Scientist: The target is UPF0235 protein H0921_06575, from Gemmataceae.

Target sequence: MTTLTVHNHPEGVVVEIWVQPRAKQNAFLGIHDGKWRIALTAPAQQGRANAALMAFLAEWLHLRRSQIVLLRGQTHRHKTLLLRDVTENQLRQHLRSLFSEGE

Starting nanobody, numbered sequentially along the chain: QVQLQESGGGLVQAGGSLRLSCTASGRTDDIVAMGWFRQAPGKDREFVAAIWWFTGSTDNAGSVKGRFTISRDNAKNTVYLQMNSLKPEDTAVYYCAAYVPRPGRPFALRPYWGQGTQVTVSS

Colleague: The structures are modeled, so every effect on binding is a prediction rather than a measurement.

Scientist: What does A50W in the binder's CDR2 do?

Colleague: It is predicted to destabilize the complex severely. A50 rests against target F99, whereas the tryptophan version has no reliable pose. There is probably too little room for a double ring, so we keep the starting design.

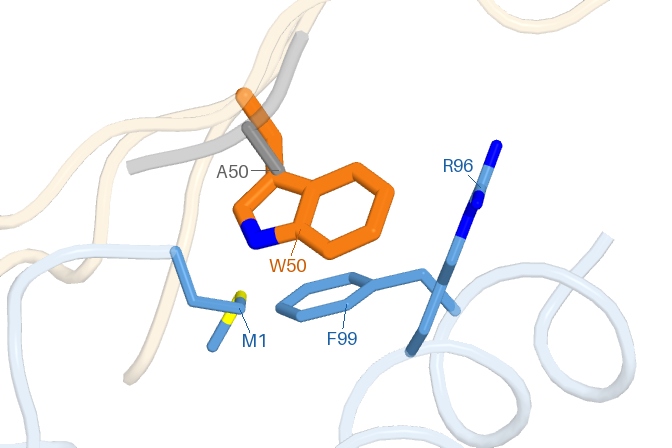
A50W near target M1, R96 and F99, with the old side chain gray, the new one orange and target residues blue. In every panel, a dashed line is a polar contact in that particular model; the description keeps to bonds found in a majority of the models.

Scientist: And T55N, in the same loop?

Colleague: Predicted affinity falls steeply. T55 hydrogen-bonds to the backbone of target L29 and fits against L29 through H32, plus R37. Asparagine leaves the pose uncertain. It can hydrogen-bond too, but may lack the compact, branched shape this spot needs.

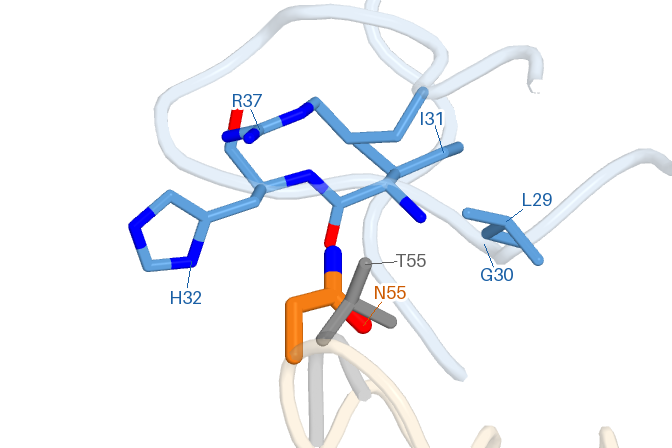
T55N laid onto the earlier pose, beside target L29, G30, I31, H32 and R37.

Scientist: How does W52F fare, also in CDR2?

Colleague: It comes out ahead in the prediction and becomes the working design. Both rings lie against target F28, L29, G30, L98 and F99, a greasy patch suited to an aromatic side chain. The unchanged contacts don't explain the gain.

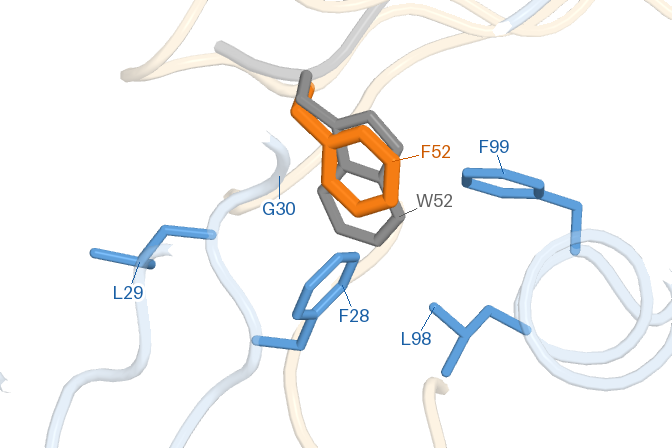
W52F among target F28, L29, G30, L98 and F99.

Scientist: What about A108R in CDR3?

Colleague: Predicted affinity holds about level. Neither side chain keeps a lasting contact with the target. A salt bridge between binder D30 and target K24 shows up elsewhere without an overall benefit, and alanine stays.

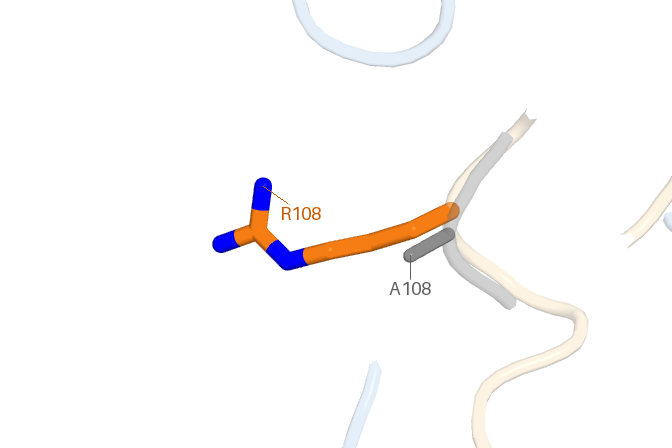
A108R, with no target residue close enough to be drawn.

Scientist: Back in CDR2, what happens with S57L?

Colleague: The binder is predicted to bind much more weakly. S57 touches target I31 and hydrogen-bonds to its backbone, while leucine yields no dependable pose. Losing the hydroxyl and adding bulk could both hurt.

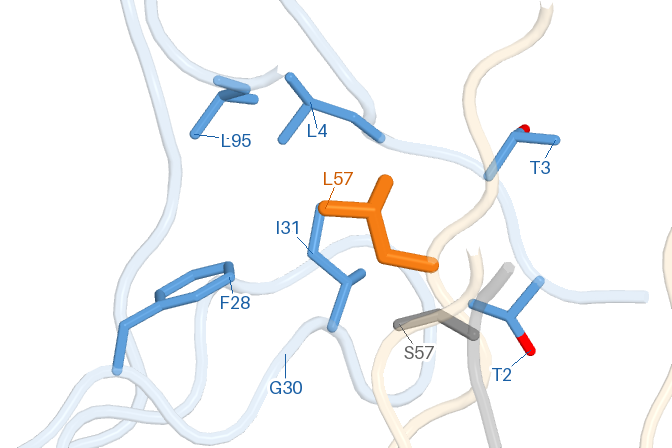
S57L near target T2, T3, F28, G30 and I31.

Scientist: Suppose CDR3 takes P101S+R102F+F107R.

Colleague: That comes out far behind in the prediction. Serine only grazes target Q25, where proline sat firmly. Phenylalanine at 102 gives up arginine's hydrogen bonds to the backbone of target G102 and E103. Arginine at 107 leaves target F56, E59 and W60 to hydrogen-bond with H62. The loop seems to lose much of its grip, though no single swap can be blamed.

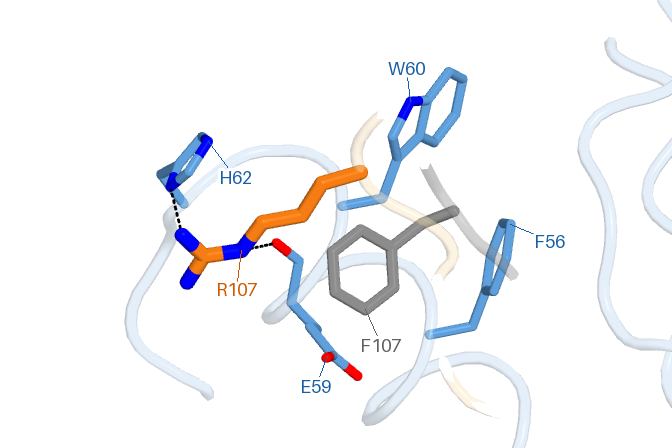
F107R with target F56, E59, W60 and H62.

Scientist: And T58N+Y99K+L109F, across CDR2 and CDR3?

Colleague: Together they are predicted to destabilize the complex greatly, with no trustworthy pose. In the working design, T58 pairs its backbone with target T2, Y99 lies on target F99, and L109 meets target L98. Several supports change at once, so their shares of the loss are unclear.

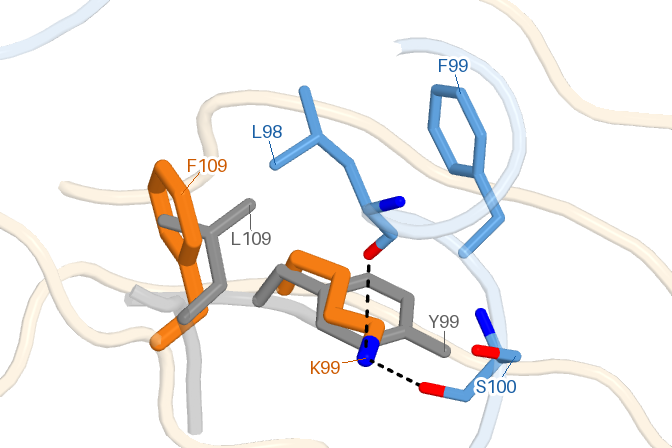
Y99K and L109F near target L98, F99 and S100.

Scientist: What does L109K do alone?

Colleague: Predicted affinity falls. Leucine's nonpolar contact with target L98 disappears, and lysine merely brushes target G102. Binder Y99 and R102 also lose hydrogen bonds to the target's backbone. A charged tip is probably a poor partner for L98, so leucine stays.

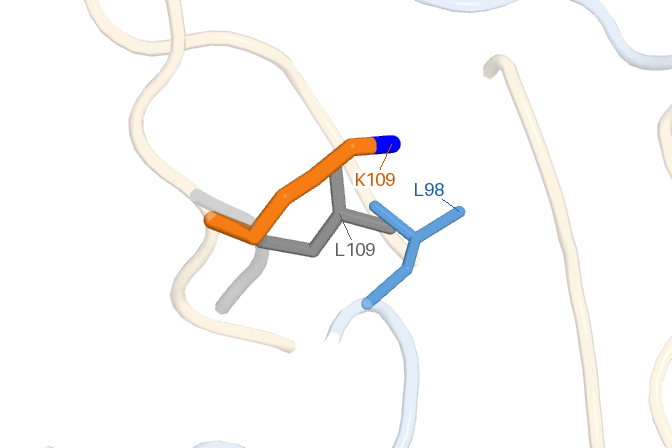
L109K beside target L98.

Scientist: How about F107G, nearby in CDR3?

Colleague: It is predicted to stabilize the complex, and we carry it forward. Phenylalanine presses on target F56, E59 and W60, while glycine makes only glancing contacts. However, binder P106 shifts from target N26 to E59, and binder D30 forms its salt bridge with target K24. Removing the ring may let the loop settle more comfortably.

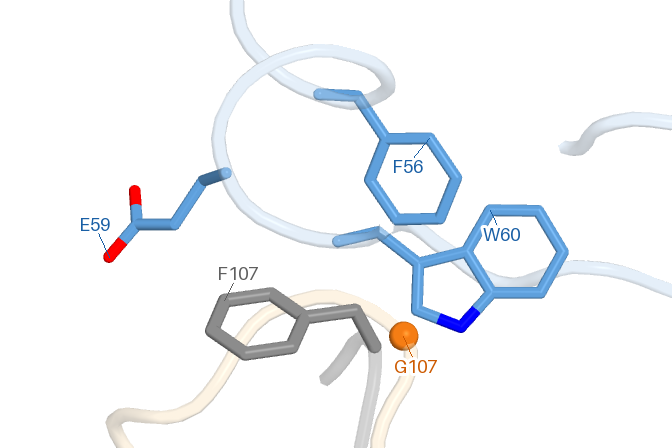
F107G with target F56, E59 and W60.

Scientist: What does the A50Y step give?

Colleague: It is predicted to bind more weakly. Tyrosine still touches target F99 and adds a hydrogen bond to target T2, but its neighbors pay. Binder F47 loses target F99, F52 loses target L98, and D59 loses its salt bridge to target R96. As with tryptophan, crowding is the likely trouble.

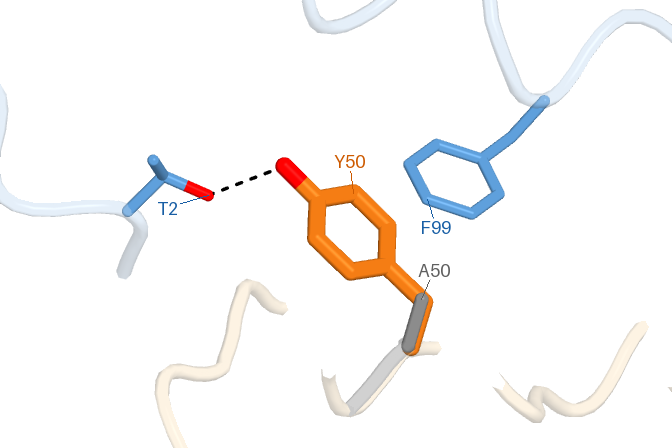
A50Y with target T2 and F99.

Scientist: And G107A?

Colleague: The prediction is essentially unchanged. Alanine's methyl restores contact with target F56, E59 and W60 without a net gain. Either small residue appears acceptable, and the working design keeps glycine.

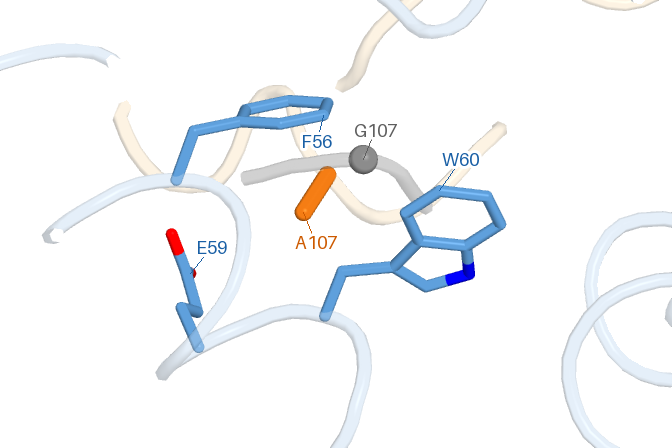
G107A with target F56, E59 and W60.

Scientist: What about F52Y?

Colleague: It comes out about even in the prediction, so phenylalanine stays. Tyrosine retains target F28, L29, G30 and F99 but loses L98. The patch seems to tolerate a hydroxyl on the ring without rewarding it.

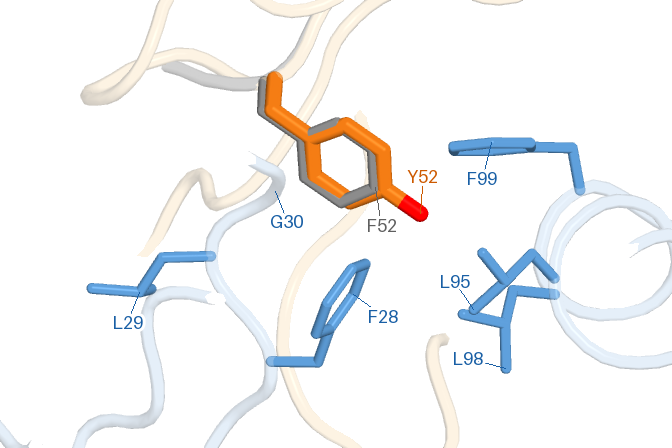
F52Y among target F28, L29, G30, L98 and F99.

Scientist: How does R102G+G107L+L109A in CDR3 turn out?

Colleague: It comes out behind in the prediction. Glycine at 102 drops arginine's faint contacts. Leucine at 107 reaches target L98 and F99, while alanine at 109 leaves L98 and skims target E101 and G102. Binder F52 loses L98 too. The new leucine may not make up for the old one, but the swaps' effects can't be separated.

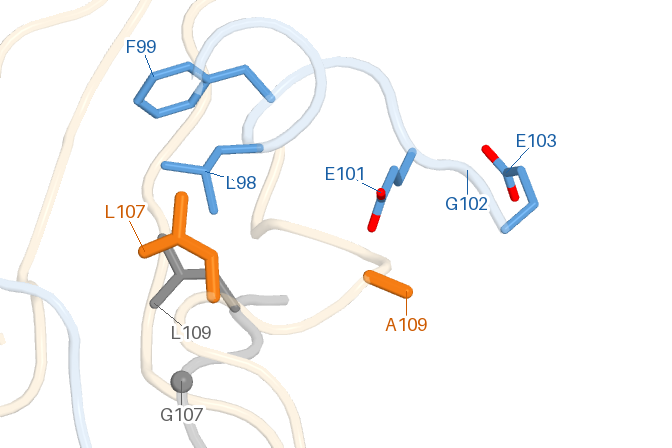
G107L and L109A near target L98, F99, E101 and G102, with the old binder laid onto the new pose.

Scientist: And F52W in CDR2 with two CDR3 swaps, making F52W+V100T+A108R?

Colleague: Predicted affinity rises, and this becomes the working design. Tryptophan covers the same patch as phenylalanine, and position 100 has no stable target contact before or after. Alanine at 108 hardly reaches target W60, whereas arginine hydrogen-bonds to its backbone and to target H62. Binder V32 also gains target L29, and F37 moves from target E101 to F99.

A108R alone was neutral earlier, with phenylalanine at 107, so glycine there may help arginine reach the target. Still, no variant isolates the source of this gain.

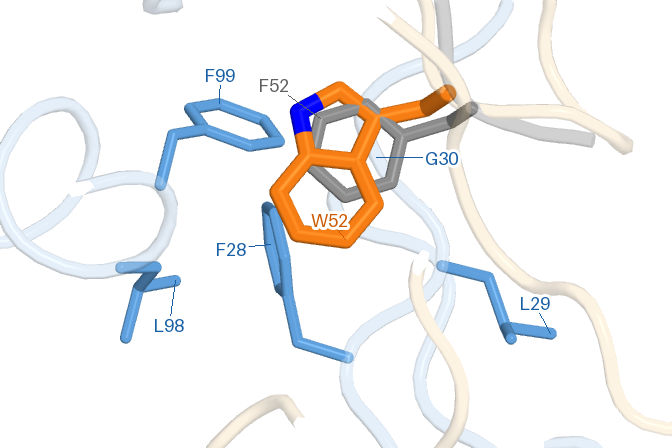
F52W among target F28, L29, G30, L98 and F99.

Scientist: What happens with D59Y in CDR2?

Colleague: Predicted affinity falls sharply. Aspartate forms a salt bridge with target R96 and hydrogen-bonds to target T2. Tyrosine touches both and hydrogen-bonds to R96, but loses the charge pairing and the bonds to T2. Binder F47 also loses R96. A compact acid seems to suit this spot much better.

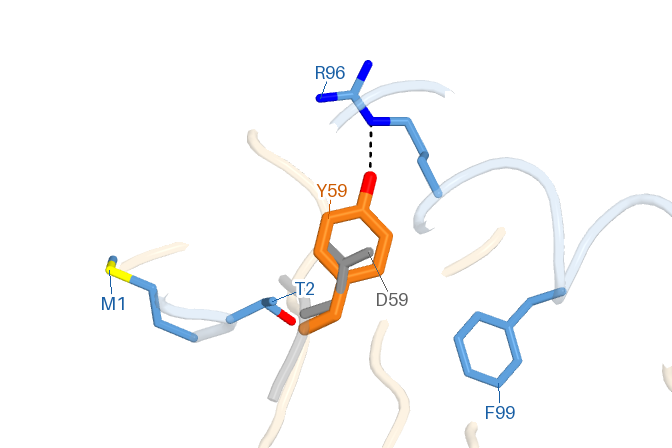
D59Y near target M1, T2, R96 and F99.

Scientist: And W52D?

Colleague: It is predicted to destabilize the complex drastically. Tryptophan's contacts around target F28, L29, L98 and F99 give way to an unreliable pose. Aspartate would probably leave a cavity and bury a charge in a patch that accepts all three aromatics tried.

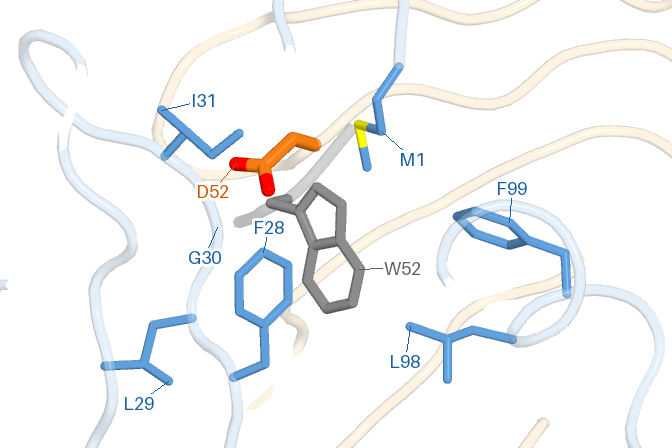
W52D near target F28, L29, G30, L98 and F99.

Scientist: What does Y99K in CDR3 do by itself?

Colleague: The binder is predicted to bind far more weakly. Tyrosine lies against target F99 and hydrogen-bonds to its backbone. Lysine bonds to the backbone of target E101 instead, and the contact with F99 is gone. A flexible, charged chain is likely a poor substitute for the ring, so tyrosine stays.

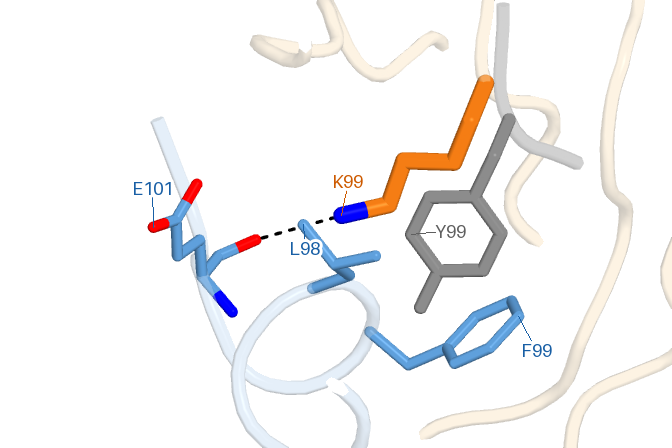
Y99K near target L98, F99 and E101.

Scientist: Which design is best overall?

Colleague: The one carrying V100T+F107G+A108R, with position 52 back at its original tryptophan. It is predicted to bind far more tightly than the start, and its modeled interface is confident.

Final sequence: QVQLQESGGGLVQAGGSLRLSCTASGRTDDIVAMGWFRQAPGKDREFVAAIWWFTGSTDNAGSVKGRFTISRDNAKNTVYLQMNSLKPEDTAVYYCAAYTPRPGRPGRLRPYWGQGTQVTVSS

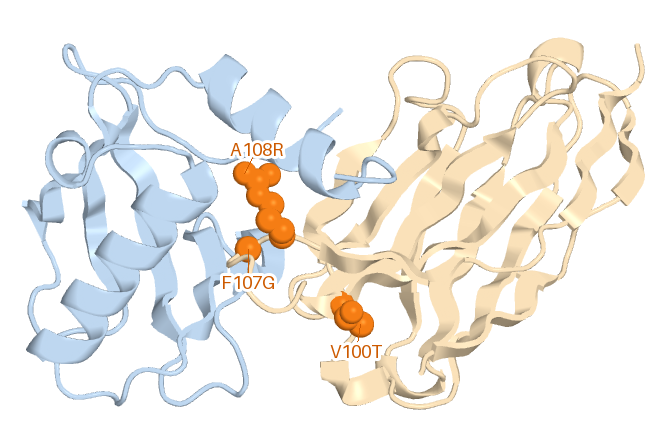
The whole final complex, with the target pale blue, the binder pale orange and side chains that differ from the start as orange spheres.

Scientist: So what does this target want from a binder?

Colleague: The predictions favor a nonpolar core around target F28, L29, L98 and F99. On the binder, that means an aromatic at 52, tyrosine at 99, leucine at 109 and a small alanine at 50, with framework F37 and F47 also meeting target F99.

Around that core they favor compact polar side chains: binder T55 and S57 bonding to the backbone of target L29 and I31, and binder D59 pairing with target R96. Near target W60 they favor glycine or alanine at binder 107, with arginine at 108 reaching target H62, though the arginine's own contribution is unproven.

They argue against large rings at binder 50, charges at 52, 99 or 109, asparagine at 55, leucine at 57, and trading the acid at 59 for tyrosine. An added contact is not enough, especially if it costs the neighbors theirs.